Researcher: The starting design is a helical minibinder of 94 residues, and its target is a DUF4087 domain-containing protein from Alphaproteobacteria.

Target sequence: MRRIALAVLFAAQACAGAALAETRCGWVVNPTPGNWWLTDSKGEWIMMTQGVDRDPGMDRIPDTAGRNWVETNSGGHGYGCGCMGGAYDAKTKMVTKIASFAWKPLSACRKDKGLKAPE

Starting binder: NELEEKFIKLLEKLIEKEEKGEDLSEEIKKNKNVIEEIKEKYGAMMRFIAKNIELIVEKAKTTDDKEAILKKLKMVKSDAESFFKKIKKKKEEN

The two are predicted to dock like this:
């Protein structure tokens, strides 16, 4: 009866959760320890690098892409195809937050004429 | 390759200056053309390595952890050397 009139509080808090993650798909490359980037049609987006000590949420990336991984270096380093939702800073070309991630079949990236294999 | 050699020498000079506690920014400025050429001539890996150098030098301005900066520079040099070796091996196989 009396407490239901507090509905005004609902509107202010609902706005905080509506941020849309930008999703980009392309080659996800880990050629050496601590260095990760995503290559899409706009170029390379830095996920992790030796140059800075930060983690945008790498725990969101499954440890294995299974058969959808190309090894290019020792220790399981290589590349796969993925789609990553998150915050992309166009000024720095850095991924500041990973909100979601899915490995894709390698063919998904190979079919994309705008993408060249990392080779 | 003269460009590759110049790039490795830049990294060696950055390591030397950091060991001596000297500023790294002037060395980057003096070698901006080498950095731009390496980024344009090689693919995404070298653009990424060049970006790493820029980030490390910027971090060096704000940190007192010189050991961390040295470790990062040495790792970037190793990555660049491995990349150039891989490219050379690939050309010889073709």
């Amino acid at each position: 009866m009396r407490r239901i009139a507090l509905a005004v509080l609902f509107a202010a808090q609902a706005c905080a959760g509506a941020a849309l993650a930008e999703t980009r798909c392309g080659w996800v490359v880990n050629p050496t320890p601590g260095n990760w980037w995503l290559t899409d049609s706009k170029g390379e987006w830095i996920m992790m690098t030796q140059g800075v000590d930060r983690d945008p949420g790498m725990d969101r990336i499954p440890d294995t892409a299974g058969r959808n991984w190309v090894e290019t270096n020792s220790g399981g380093h290589g590349y796969g195809c993925g789609c990553m939702g998150g915050a992309y800073d166009a000024k720095t070309k850095m991924v500041t937050k990973i909100a979601s991630f899915a490995w894709k079949p390698l063919s998904a990236c190979r079919k994309d004429k705008g993408l060249k294999a990392p080779e | 390759n003269e460009l590759e050699e110049k790039f490795i020498k830049l990294l060696e000079k950055l390591i030397e200056k950091e060991e001596k506690g000297e500023d790294l920014s002037e060395e980057i400025k003096k070698n901006k053309n080498v950095i731009e050429e390496i980024k344009e001539k090689y693919g995404a890996m070298m653009r990424f390595i060049a970006k790493n150098i820029e980030l490390i030098v910027e971090k060096a301005k704000t940190t007192d952890d010189k050991e961390a900066i040295l470790k990062k520079l040495k790792m970037v040099k190793s990555d660049a050397e491995s990349f150039f070796k891989k490219i050379k091996k690939k050309k010889e196989e073709n």

How does the binder sit?

Modeller: All structures and binding outcomes here are computed, and none is measured. On binder helix 3, Met45, Phe48 and Lys51 cover a patch around target strand residues Trp37 and Ile46, while Arg47 forms a salt bridge with target Glu44. Helix 4 and the later part of helix 3 meet the target's loops, including Thr49 to Asp53.

Researcher: What does D79S do? Binder Asp79, on helix 4, hydrogen-bonds to target Thr32, Asn35 and Gln50.

Modeller: Predicted affinity is much lower, and no reliable bound arrangement emerges. Serine is probably too short to bridge those loop residues.

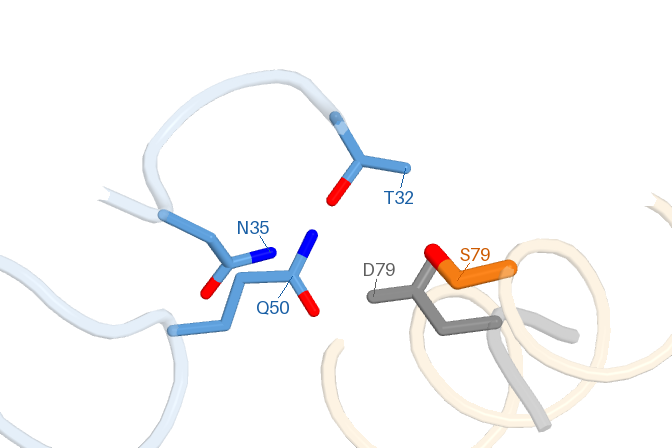
D79S near target Thr32, Asn35 and Gln50, with the old side chain gray, the new one orange and target residues blue. Each close-up shows one of several predicted models, with close polar atoms joined by dashes; the text counts only contacts that most of the models share.

Researcher: And I56T, where the binder's helix 3 isoleucine rests against target Gly51?

Modeller: That mutant comes out far behind in the prediction, with its placement uncertain. A smaller, more polar side chain may cover the loop poorly.

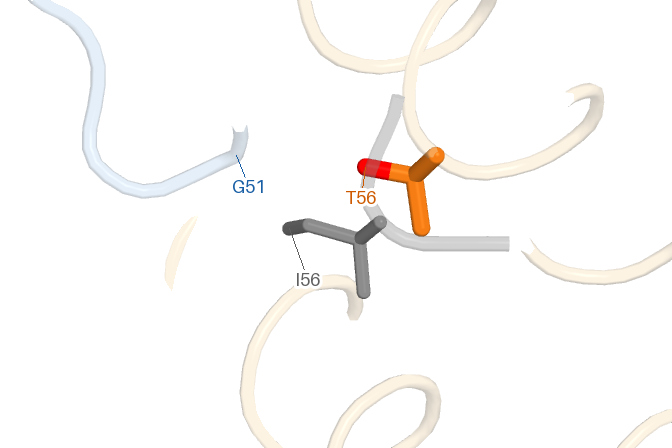
I56T beside target Gly51.

Researcher: Binder Asn52, on helix 3, hydrogen-bonds to target Asn35, Thr49 and the Gly51 backbone. What about N52A?

Modeller: Predicted affinity is lower. Alanine only grazes Thr49, and binder Asp79 loses its bond to target Gln50. In this parent sequence, nothing seems to compensate for the missing bonds.

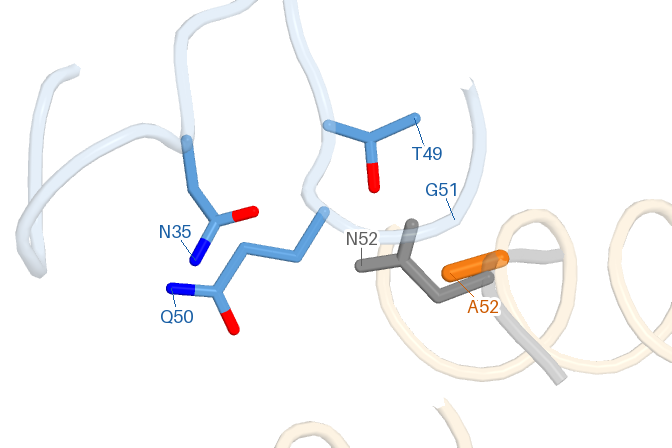
N52A with target Asn35, Thr49, Gln50 and Gly51.

Researcher: How does F48R fare? Binder Phe48 lies against target Asn35, Trp37, Ile46 and Thr49.

Modeller: It falls far behind in the prediction and has no dependable docking position. This largely hydrophobic patch probably tolerates a buried charge badly.

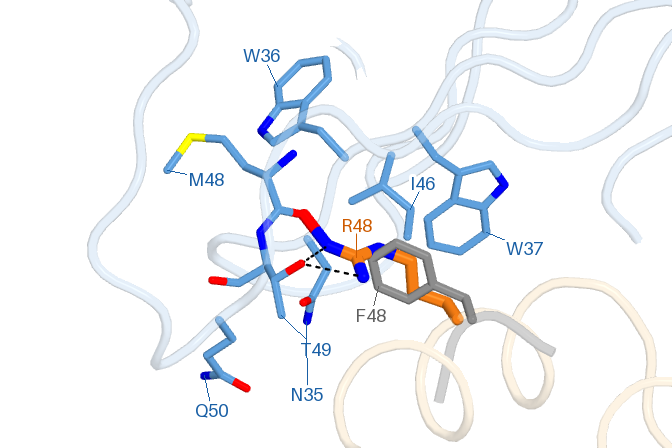
F48R among target residues including Asn35, Trp37, Ile46 and Thr49.

Researcher: V76Q replaces a valine on binder helix 4 that just brushes target Gln50. What happens?

Modeller: The mutant has lower predicted affinity, and how it sits is unclear. The longer, polar glutamine may fit this spot poorly.

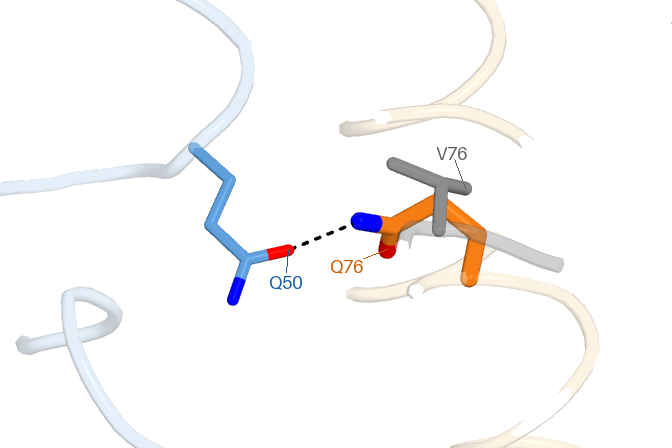
V76Q next to target Gln50.

Researcher: What about K51N, given that binder Lys51 leans on target Ile46?

Modeller: The prediction puts it far behind, without settling on a trustworthy complex. Lysine's long hydrocarbon stem likely covers Ile46 in a way asparagine cannot.

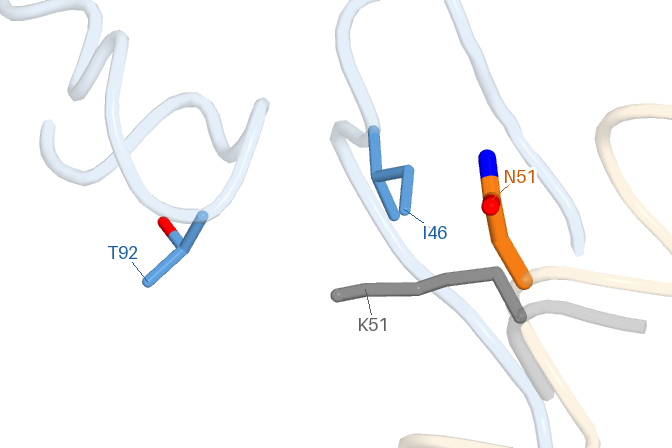
K51N with target Ile46 and Thr92.

Researcher: And K86T? Binder Lys86, on helix 4, makes only glancing contact with target Thr72.

Modeller: Predicted affinity is lower. Threonine keeps no lasting contact with the target, though losing so faint a touch hardly explains the result.

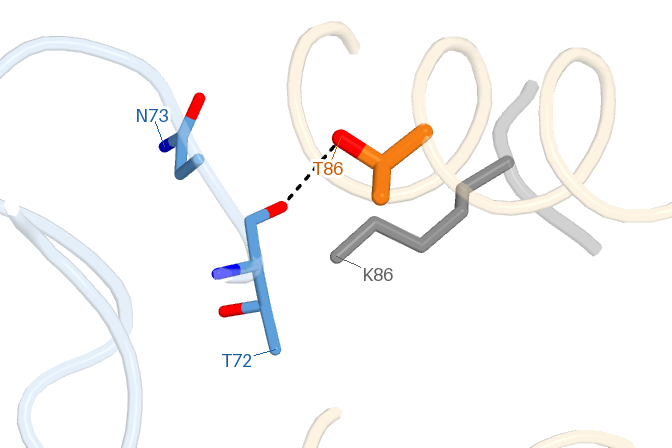
K86T near target Thr72 and Asn73.

Researcher: F48V puts valine in place of the binder's ring against target Asn35, Trp37, Ile46 and Thr49. How does it compare?

Modeller: It comes out ahead in the prediction, so F48V joins the parent sequence. Valine nestles against target Trp37, Glu44 and Ile46. Binder Asn52 trades its bond to target Asn35 for one to Gln50, and binder Lys59 gains a salt bridge to target Asp53, although binder Leu55 and Ile56 lose contact with target Val52 and Gly51, respectively. A compact hydrophobic group may let the helix settle differently while keeping the patch covered.

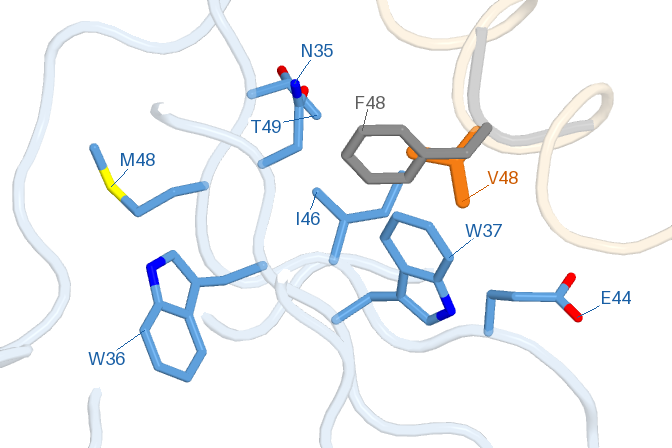
F48V among target residues including Trp37, Glu44 and Ile46.

Researcher: On that new parent sequence, what does E2I do? Binder Glu2, on helix 1, has no persistent target contact.

Modeller: Predicted affinity is essentially unchanged. Isoleucine also stays clear of the target, which presumably explains it, and the mutation is not kept.

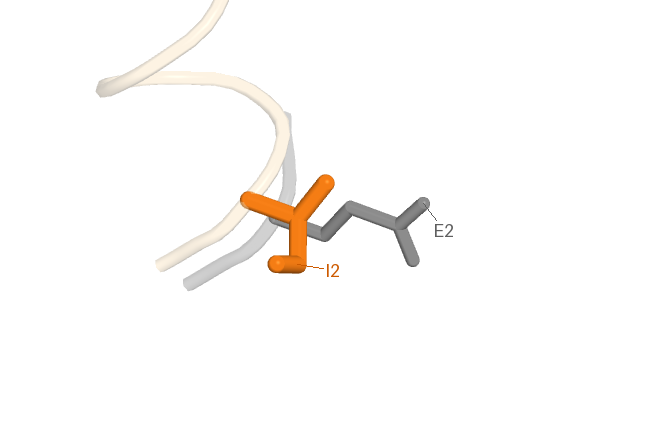
E2I, with no target residue near enough to show.

Researcher: What about D79S alongside Val48? Binder Asp79 still bonds to target Thr32, Asn35 and Gln50.

Modeller: It comes out behind in the prediction. Serine touches Thr32 and bonds to Gln50 but loses Asn35, and the bridge from binder Lys59 to target Asp53 disappears. Shorter reach is again a likely cause.

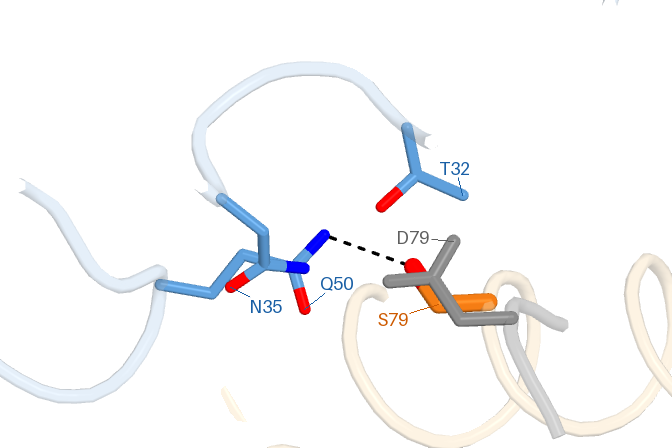
D79S with target Thr32, Asn35 and Gln50.

Researcher: Binder Asn52 now hydrogen-bonds to target Thr49, Gln50 and the backbone of Gln50 and Gly51. How does N52Q do?

Modeller: Its predicted affinity is much lower. Glutamine bonds to target Asn35 and Thr49 but loses the backbone bonds, and binder Asp79 no longer bonds to target Gln50. The extra length may hold the loop away.

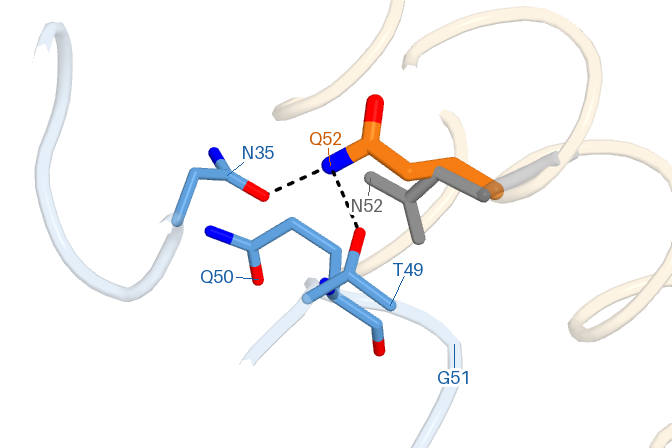
N52Q beside target Asn35, Thr49, Gln50 and Gly51.

Researcher: And F83N, on binder helix 4, where phenylalanine scarcely reaches target Glu119?

Modeller: This one lands far behind in the prediction. Asparagine makes no stable target contact, and binder Lys86 loses a bond to the Glu119 backbone. The ring's own contact explains little; it may instead support the binder's fold.

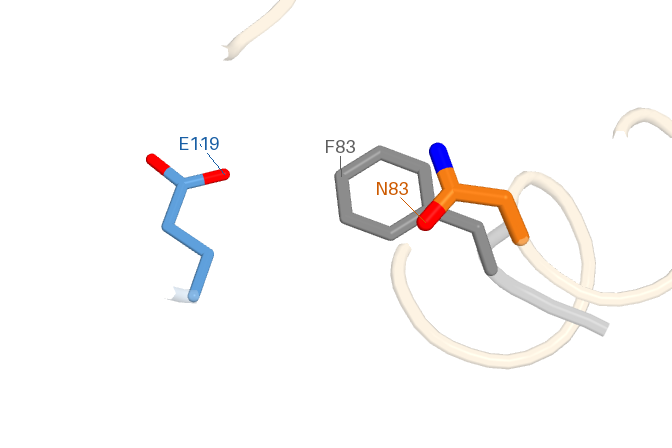
F83N near target Glu119.

Researcher: Binder Lys72, on helix 4, lies along target Gln50 and bonds to its backbone. What follows from K72F?

Modeller: Predicted affinity is far lower, with no convincing placement on the target. Phenylalanine cannot donate that hydrogen bond, and it removes a positive charge that probably suits nearby target Asp53.

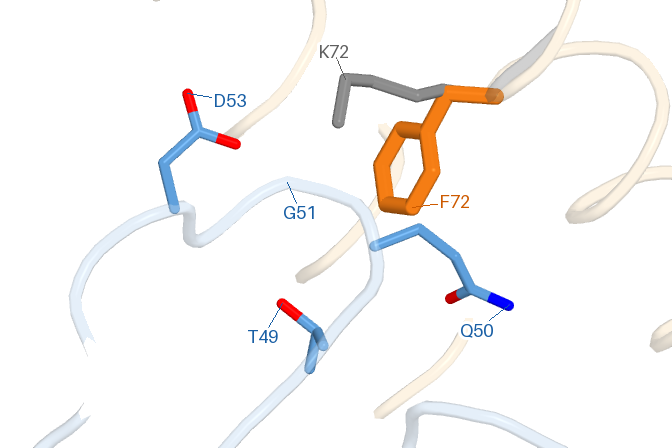
K72F laid onto the parent sequence's pose, with target Thr49, Gln50, Gly51 and Asp53.

Researcher: What about I87R? Binder Ile87, on helix 4, only skims target Glu119.

Modeller: The mutant comes out behind in the prediction. Arginine does form a salt bridge with Glu119, but binder Lys86 and Asn52 lose their bonds to the backbones of target Glu119 and Gln50, respectively. The new charge pair may not repay those losses.

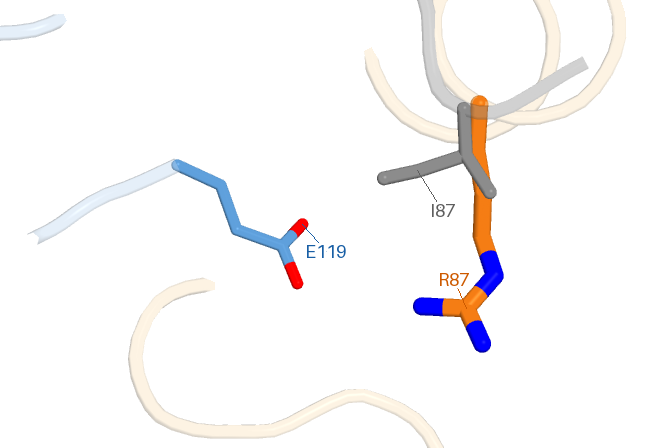
I87R beside target Glu119.

Researcher: In this parent sequence, binder Lys86 bonds to the backbone of target Glu119. How does K86V fare?

Modeller: Much lower predicted affinity results. Valine has no sustained target contact, and binder Asn52 and Lys72 each lose some contact with target Gln50. As with threonine, a short branched side chain seems to lack the needed reach and charge.

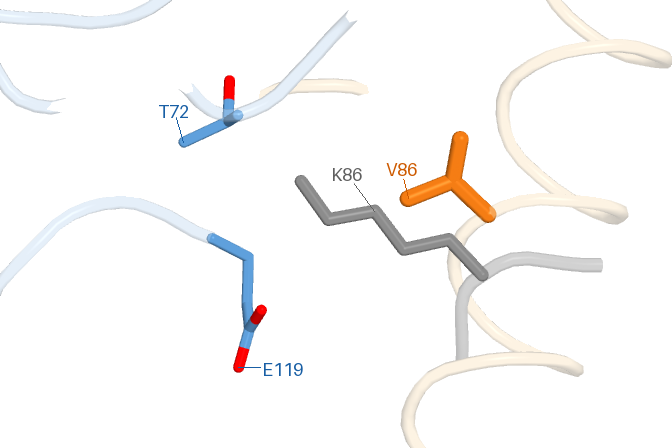
K86V with target Thr72 and Glu119.

Researcher: N52G removes the binder side chain that bonds to target Thr49, Gln50 and Gly51. What is the outcome?

Modeller: It comes out far ahead in the prediction and is carried forward with F48V. Glycine only lightly meets Thr49 and Gly51. Elsewhere, binder Ala44 gains contact with target Trp37, binder Leu55 with target Val52, and binder Lys51 bonds to the target's Thr92 backbone, while binder Lys72 releases target Gln50. Having no side chain may let helix 3 seat more closely. Alanine might still obstruct that, but N52A has Phe48 beside it, so the comparison is imperfect.

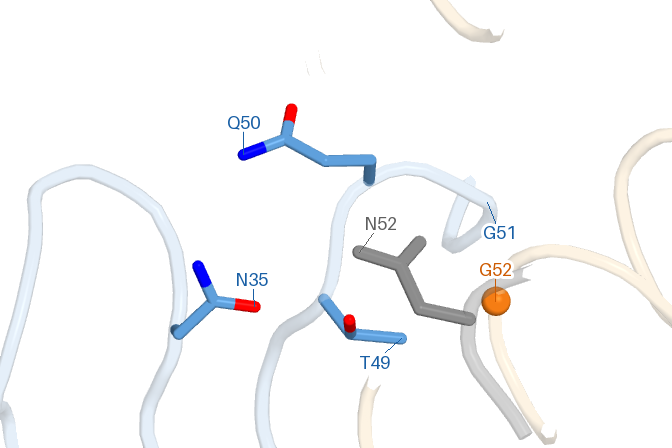
N52G with target Asn35, Thr49, Gln50 and Gly51.

Researcher: With Val48 and Gly52 in place, binder Asp79 bonds to target Asn35 and Gln50. What does D79S do here?

Modeller: Predicted affinity is much lower. Serine keeps the Asn35 bond but loses Gln50, suggesting that it cannot hold both as aspartate does.

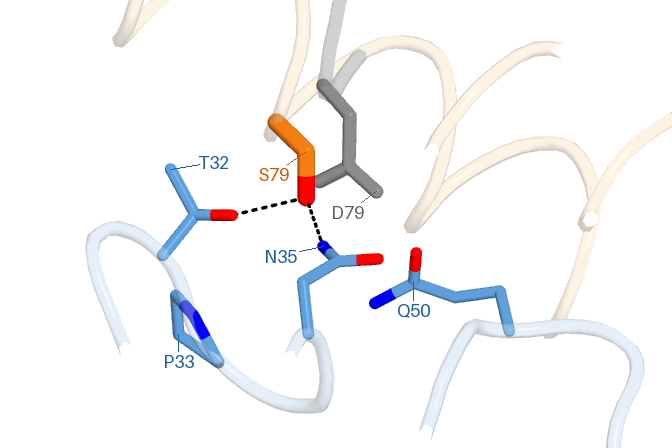
D79S near target Thr32, Pro33, Asn35 and Gln50.

Researcher: Which design is best overall?

Modeller: The one carrying F48V and N52G, which comes out far ahead of the start in the prediction and has a confidently modelled interface.

Final binder: NELEEKFIKLLEKLIEKEEKGEDLSEEIKKNKNVIEEIKEKYGAMMRVIAKGIELIVEKAKTTDDKEAILKKLKMVKSDAESFFKKIKKKKEEN

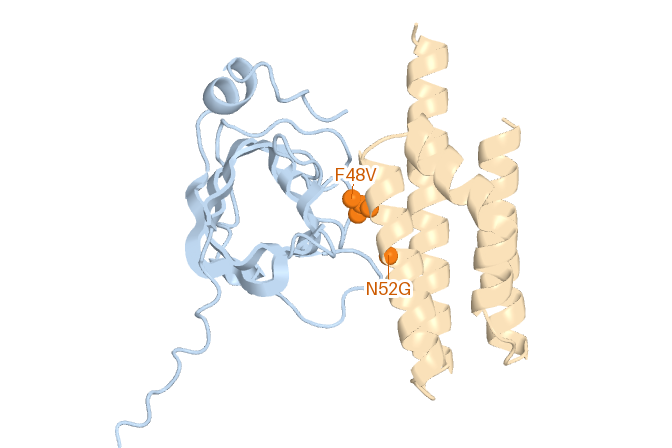
The whole final complex, with the target pale blue, the binder pale orange and the changes F48V and N52G marked by orange spheres.

Researcher: So what does this target want from a binder?

Modeller: On binder helix 3, the predictions favor compact, hydrophobic valine at 48 against target Trp37 and Ile46, paired with glycine at 52 facing the target loop around Gly51. They also favor long-stemmed Lys51 over target Ile46 and hydrophobic Ile56 against that loop. Binder Arg47 and Lys59 add salt bridges to target Glu44 and Asp53, though no mutant tests them.

On binder helix 4, they favor Asp79 bridging target Asn35 and Gln50, lysines at 72 and 86 that can reach acidic or backbone oxygens, and hydrophobic residues at 76, 83 and 87. They disfavor arginine at 48, a longer side chain at 52, shorter ones at 51, 79 or 86, an aromatic ring at 72, and polar replacements at the hydrophobic positions tested, even when a new salt bridge forms.